How does a binder grip a patch that mixes greasy side chains with polar ones? It has to cover methionine, isoleucine, leucine and valine while offering partners to a nearby aspartate and asparagine, since polar groups are costly to bury unpaired. That is the problem posed by this heavy-metal-associated domain-containing protein from a Kiritimatiellia bacterium, and the binder here is a nanobody. Every structure and every effect on binding described below is computed, not measured.

Target: MMKFTPKTLIFMVSLIAASTGCYRNDTRTLVFDVPALRSQACSDSLQNAMKMIDGVQTVEADLAQGKLTVTFDGLKLGIKNVEYVILGAGFDVNGSPGVASAKAQLPPECR

Starting nanobody: DVQLVESGGGLVQPGGSLRLSCAASESPISGYSLAWYRQGPGEQRELVAVINSKGNTLYADSVKGRFTISRDNAKNMVYLLMSNLRPEDTAVYYCNRYYFGPWGQGTQVTVSS

Predicted starting complex, target first:
Amino acid sequence: MMKFTPKTLIFMVSLIAASTGCYRNDTRTLVFDVPALRSQACSDSLQNAMKMIDGVQTVEADLAQGKLTVTFDGLKLGIKNVEYVILGAGFDVNGSPGVASAKAQLPPECR
Amino acid sequence: DVQLVESGGGLVQPGGSLRLSCAASESPISGYSLAWYRQGPGEQRELVAVINSKGNTLYADSVKGRFTISRDNAKNMVYLLMSNLRPEDTAVYYCNRYYFGPWGQGTQVTVSS
């Protein structure tokens, strides 16, 4: 066995693992800081916008802390796309200001 | 990657109607949520209407009952039918996937007497 077997073995293992992992496991779960997310009315408004997204799997609100946990398909959406929908619904997210005209249409307690 | 081009804008009197078109190429739209946005003079770009891949719709409160978003997946088109137009509807209108930039040139709608 004169072939450089250790090199060949490393190549085969690295190639298979990298290829398989990338294509099948791009589901992302991230927590977004949404300070105004403190009532059910605010949560309902935001979740209505979020349910229009292709690629979002779950959306869970923590009203006590003003946080939104979003699970999404990373092949369809990036983090900034999810943030953009939250901002477009009129909510501040992670310190960035929501769209003012959308915020004006939210229930008063969500502004 | 889907490419979207807006058209159908123009000058219209208050109370008038206009239909905007969004032609898609490079990829089918059938798996995407598509949206119309607008940006008036000195304003932020705002969502006007969304239609998801199943045909469900969501409208900004300012346009409910006056605007209708629709899609024709076979023609790879999205439309915005605007009725009972008001001066405050004056804006550049953009078509895009519901959460994506970059933005195209848009199509100007001007509502003026």

Numbering runs sequentially along each chain, without an antibody scheme. At the start, the nanobody's CDR1 and CDR2 loops face target M52 and D54, its CDR3 lies against target I53, L77, N81 and V85, and its framework reaches target V99 through Q105. Mutations are always in the binder, and each design is built on the best so far, called the template.

## Design 1

What happens with S33Y in CDR1 and Y99E in CDR3?

Prediction: The design scores far below the starting template. It has no reliable pose, so its new contacts are unknown. In the template, S33 hydrogen-bonds to target D54 and the M52 backbone, while Y99 lies against target I53, L77, N81 and V85. Tyrosine may crowd the serine's place, and glutamate would bring charge to a largely nonpolar surface.

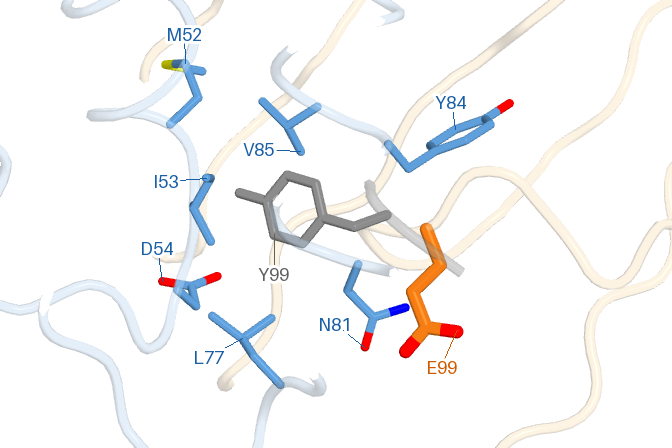
Y99E, overlaid on the template's pose near target I53, L77, N81 and V85, with the old side chain gray, the new one orange and the target blue. Throughout, dashed lines are the polar contacts of just the one model drawn; the text follows the consensus of the predictions, so the two can differ.

## Design 2

How does the nanobody fare with Y32K in CDR1 and Y99H in CDR3?

Prediction: It scores above the template and replaces it. K32, like the tyrosine before it, only grazes target D54, though a positive charge may suit that acidic neighbor. H99 keeps the backbone hydrogen bond to target N81 and the packing on L77 and N81, but gives up I53 and V85. These contacts do not explain the gain, and neither mutation can claim it alone.

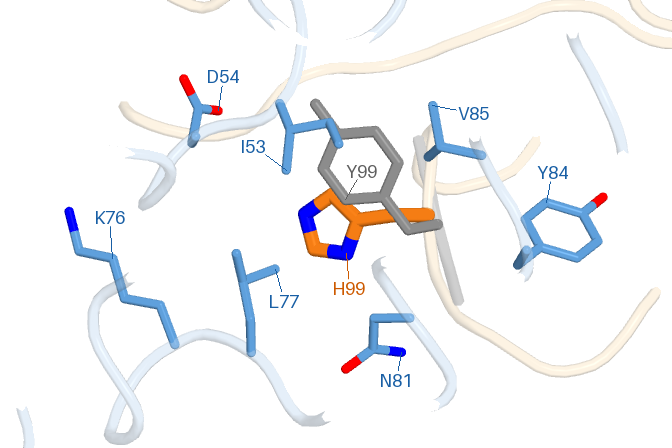
Y99H beside target I53, L77, N81 and V85.

## Design 3

What follows from G31L in CDR1 and L58R in CDR2?

Prediction: Binding is predicted to weaken greatly. No dependable pose emerges. The template's L58 rests on target A49 and M52, a nonpolar spot that probably suits arginine poorly. G31 only brushes target D54, but leucine could restrict the loop's shape.

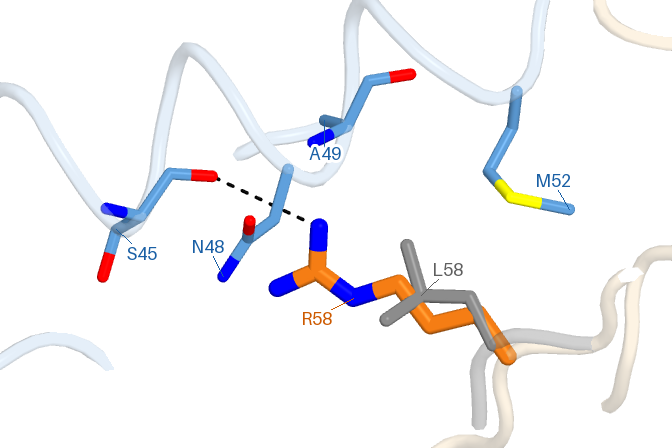
L58R near target N48, A49 and M52.

## Design 4

Where do V50K and T57S, both in CDR2, leave the design?

Prediction: They leave it far below the template. The model cannot place it with confidence. V50 packs against target M52, whereas T57 scarcely reaches it. Burying lysine's charge against methionine is the likelier problem, although the mutations are not separated.

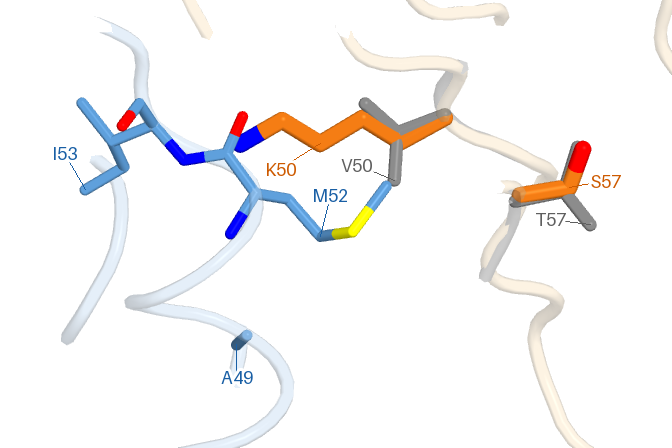
V50K and T57S, overlaid on the template's pose near target A49, M52 and I53.

## Design 5

What do N56H and L58G do in CDR2?

Prediction: The pair is predicted to weaken binding sharply. The pose becomes uncertain. N56 has only a glancing contact with target M52, but glycine removes the whole side chain with which L58 covers target A49 and M52. Together with design 3, this suggests that the leucine's nonpolar bulk matters.

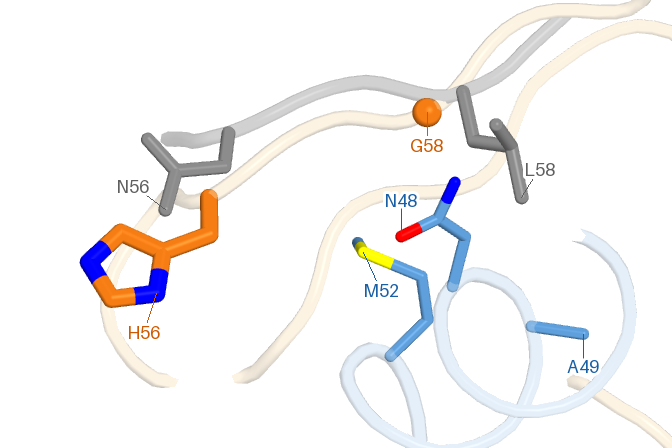
N56H and L58G near target N48, A49 and M52.

## Design 6

What is the effect of H99Y and F100I in CDR3?

Prediction: Binding is predicted to strengthen greatly, and this design becomes the template. The restored Y99 keeps the backbone hydrogen bond to target N81 and packs on Y84 and V85, where histidine lay against L77 and N81. I100 covers target I53 and L77, where phenylalanine touched N81. The pair seems to share out the nonpolar surface better, with a ring on the helix and a branched chain on the aliphatic loop residues.

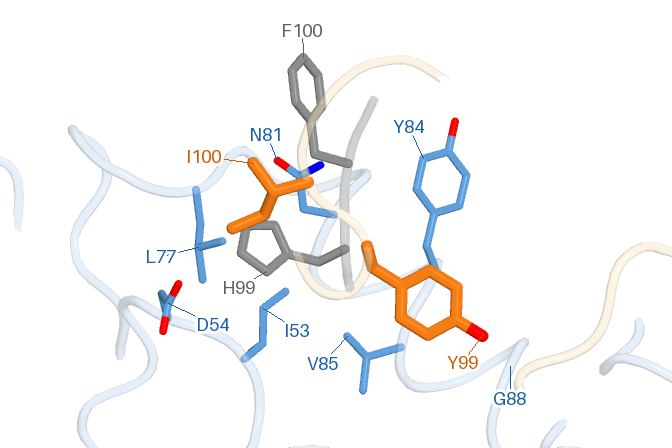
H99Y and F100I among target I53, L77, N81, Y84 and V85.

## Design 7

What comes of T57K in CDR2 and R97L in CDR3?

Prediction: The result scores far below the template. Position 57 hardly meets target M52 before or after. R97, however, forms a salt bridge with target D54, and leucine holds no lasting contact. Binder Q44, E46 and D61 also lose contacts with target V99, S101 and Q105, respectively. Gains elsewhere, including a hydrogen bond from binder S53 to D54, apparently do not compensate.

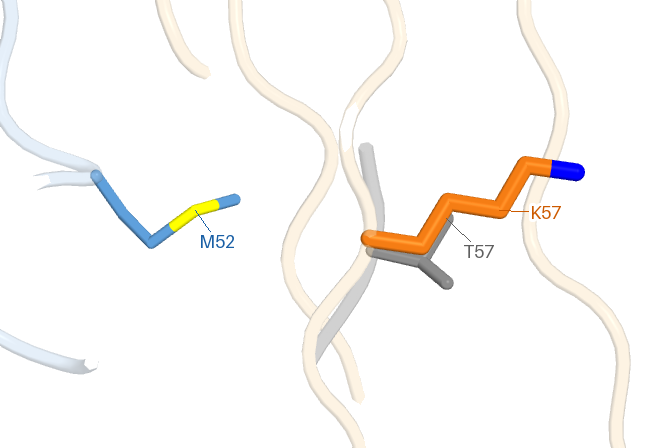
T57K beside target M52.

## Design 8

How do P28T and K32Y in CDR1 change things?

Prediction: They are predicted to weaken binding substantially. Position 28 has no persistent target contact either way, and position 32 still only skims target D54. Elsewhere, binder S53 gains a hydrogen bond to D54, but R97 loses its salt bridge, I100 leaves target I53, and Q44 leaves target V99. The effect looks indirect, perhaps a shift in how the loops sit.

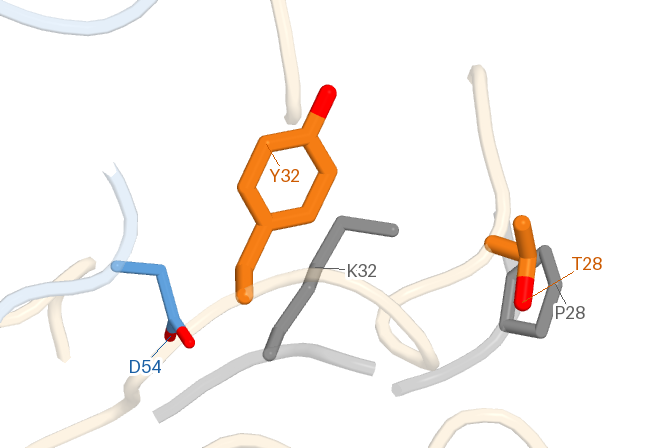
P28T and K32Y, with target D54.

## Design 9

What about S33T in CDR1 with N52K in CDR2?

Prediction: This design falls far below the template. It yields no trustworthy pose. Threonine keeps the hydroxyl of S33, but its extra methyl could disturb the hydrogen bonds around target D54. Binder N52 packs on target M52, where a long, charged lysine may fit badly.

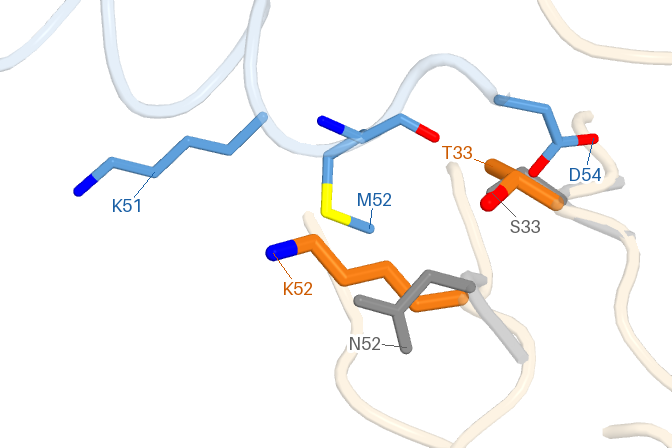
S33T and N52K, overlaid on the template's pose near target K51, M52 and D54.

## Design 10

What do G31P in CDR1 and N52E in CDR2 bring?

Prediction: A large loss of binding is predicted. The docking is again unresolved. Glutamate puts a charge where neutral binder N52 meets target M52. Proline could also distort CDR1 at G31, which lies at the fringe of target D54, so the cause stays open.

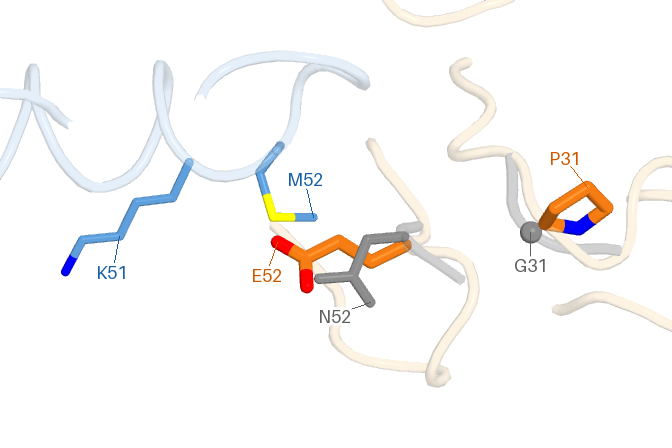
G31P and N52E, overlaid on the template's pose near target K51 and M52.

## Design 11

How does I51V in CDR2 combine with Y99V in CDR3?

Prediction: The combination scores far below the template. Position 51 stays marginal to target M52. The valine at binder position 99 keeps the backbone hydrogen bond to target N81, but packs on I53, L77 and N81 instead of Y84 and V85. I100 loses target I53 and L77, and the R97 salt bridge goes, though binder S53 gains a hydrogen bond to target D54. Valine may be taking over the surface that I100 needs.

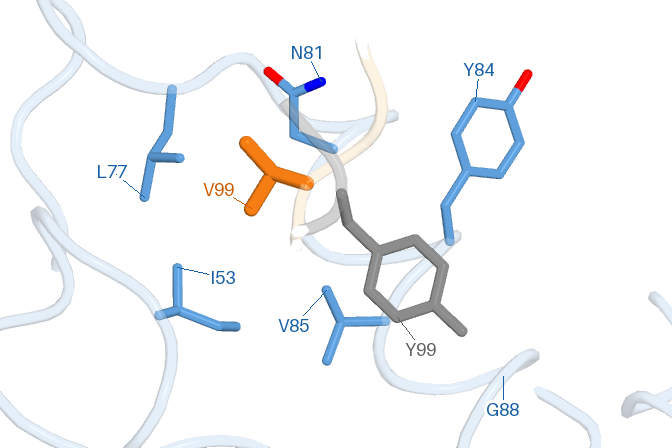
Y99V among target I53, L77, N81, Y84 and V85.

## Design 12

What happens when K32Y in CDR1 is paired with N56S in CDR2?

Prediction: Binding is predicted to weaken markedly. Before and after, position 32 only grazes target D54 and position 56 only grazes target M52. Yet the losses of design 8 recur: R97 from target D54, I100 from I53, and Q44 from V99. The shared K32Y is the natural suspect.

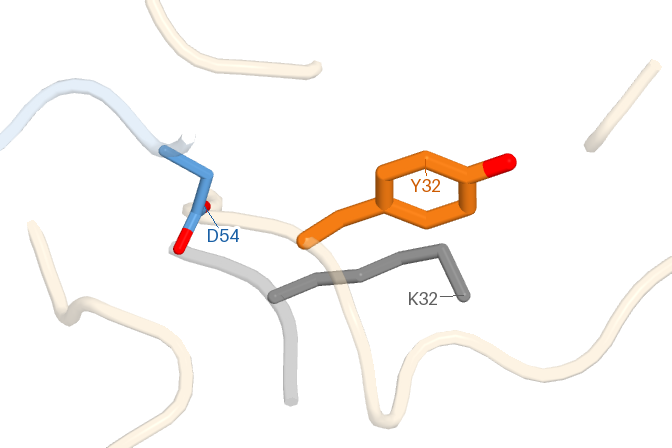
K32Y beside target D54.

## Design 13

What is the outcome of V50L and N52V in CDR2?

Prediction: The design scores far below the template. No convincing pose is found. Both original residues pack on target M52, and both replacements are nonpolar, so greasiness alone seems insufficient. Leucine's extra length or valine's branching may spoil the fit around the methionine.

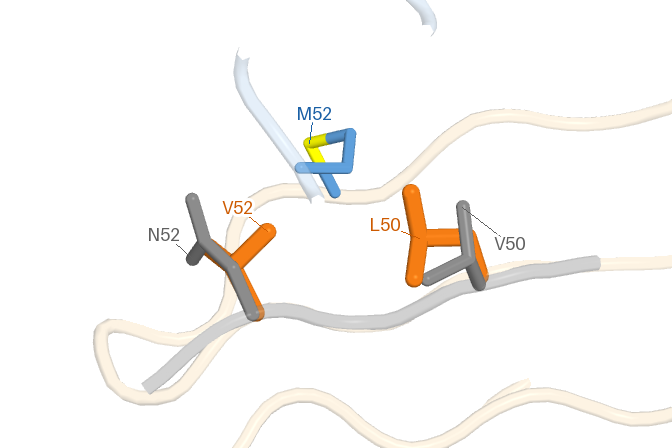
V50L and N52V, overlaid on the template's pose at target M52.

## Design 14

Where do Y98Q and I100F in CDR3 lead?

Prediction: They are predicted to weaken binding heavily. The pose is too uncertain to read. In the template, Y98 hydrogen-bonds to the backbone of target A49 and packs on M52, I53 and V85, a broad surface that glutamine is unlikely to cover. I100F also removes the isoleucine from target I53 and L77, but earlier designs dock with F100, which points toward Y98Q for the lost pose.

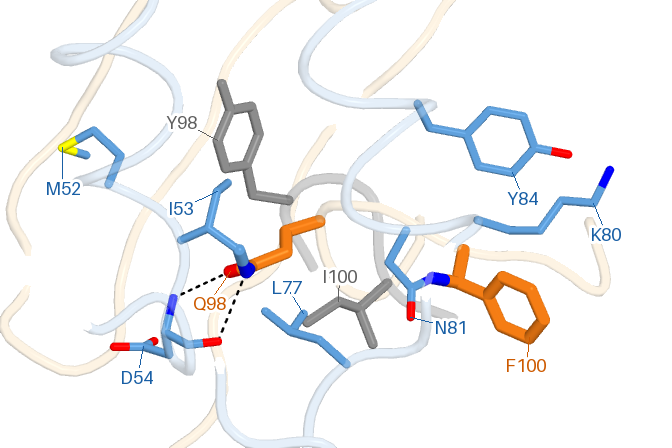
Y98Q and I100F near target M52, I53, L77 and N81.

## Design 15

How do K32Y and L34M, both in CDR1, perform?

Prediction: Their design scores far below the template. Position 32 remains at the edge of target D54, and position 34 makes no sustained target contact. Binder S33 and S53 gain hydrogen bonds to D54, but Y98 loses its bond to target A49. As in designs 8 and 12, the R97 salt bridge and the contact of I100 with target I53 disappear. K32 may therefore support both indirectly, though K32Y is never tested alone.

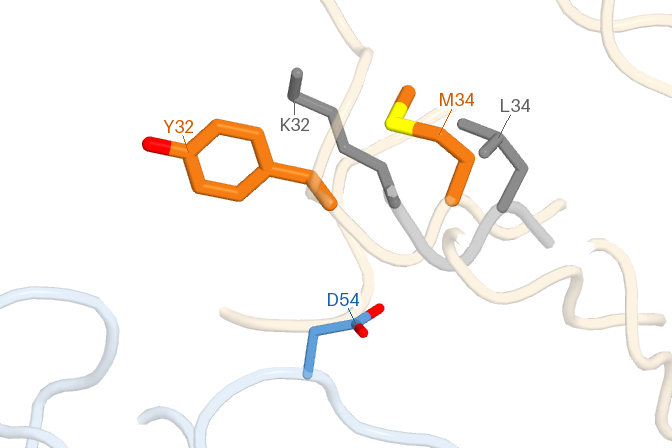
K32Y and L34M, with target D54.

## Design 16

What results from S33E in CDR1 and R97N in CDR3?

Prediction: Much weaker binding is predicted. The complex has no reliable arrangement. S33 and R97 both engage target D54 in the template. Asparagine cannot form the salt bridge, and glutamate would probably repel the aspartate to which serine hydrogen-bonds.

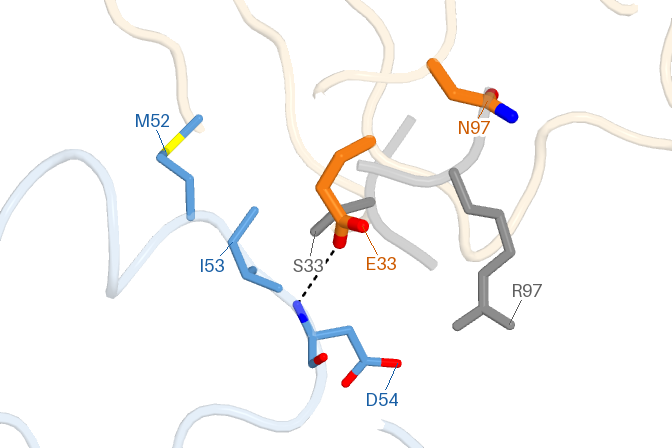
S33E and R97N near target M52, I53 and D54.

## Design 17

What do R97N and Y98K do together in CDR3?

Prediction: They score far below the template. The model settles on no clear pose. R97N removes the charge paired with target D54, while Y98K swaps the ring on target M52, I53 and V85 for a charged chain. Moving the positive charge one position along apparently does not replace either role.

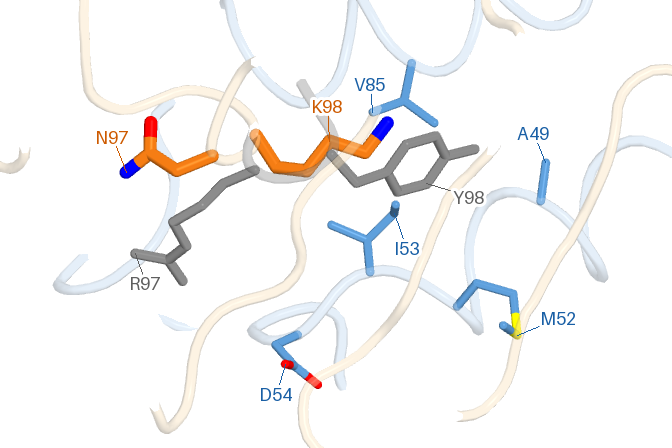
R97N and Y98K near target A49, M52, I53, D54 and V85.

## What the target asks of a binder

The best overall is design 6, which scores far above the start and has a confidently modelled interface. Because position 99 returns to tyrosine, its net mutations are Y32K and F100I.

Final nanobody: DVQLVESGGGLVQPGGSLRLSCAASESPISGKSLAWYRQGPGEQRELVAVINSKGNTLYADSVKGRFTISRDNAKNMVYLLMSNLRPEDTAVYYCNRYYIGPWGQGTQVTVSS

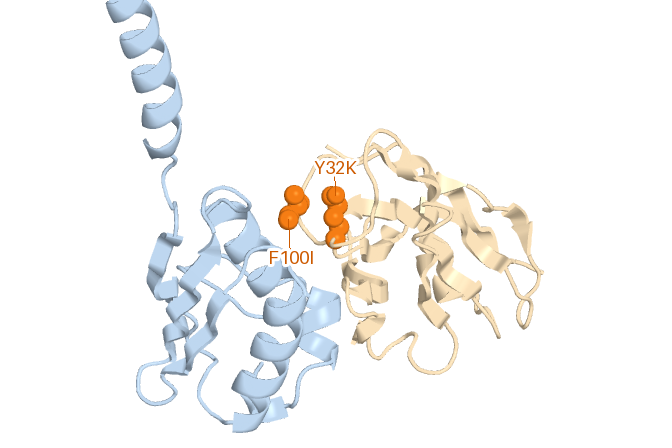
The whole final complex, with the target pale blue, the binder pale orange and the side chains that differ from the start as orange spheres.

Since all mutations come in pairs, preferences at single positions are inferences. The predictions favor a close, uncharged fit around target M52, supplied by binder V50, N52, L58 and Y98. At target D54, they favor a small hydroxyl at binder position 33 and arginine at 97, with lysine nearby at 32. In CDR3, they favor tyrosine at 98, tyrosine at 99 against target Y84 and V85 with its backbone bonded to N81, and isoleucine at 100 against target I53 and L77. Framework residues Q44, E46 and D61 add contacts but are never varied.

The predictions argue against placing charges on the nonpolar patch, bringing an acid close to target D54, resizing the side chains around target M52, and trading the R97 salt bridge for extra hydrogen bonds. They also advise care at positions that hardly touch the target, since mutations there can unsettle contacts elsewhere.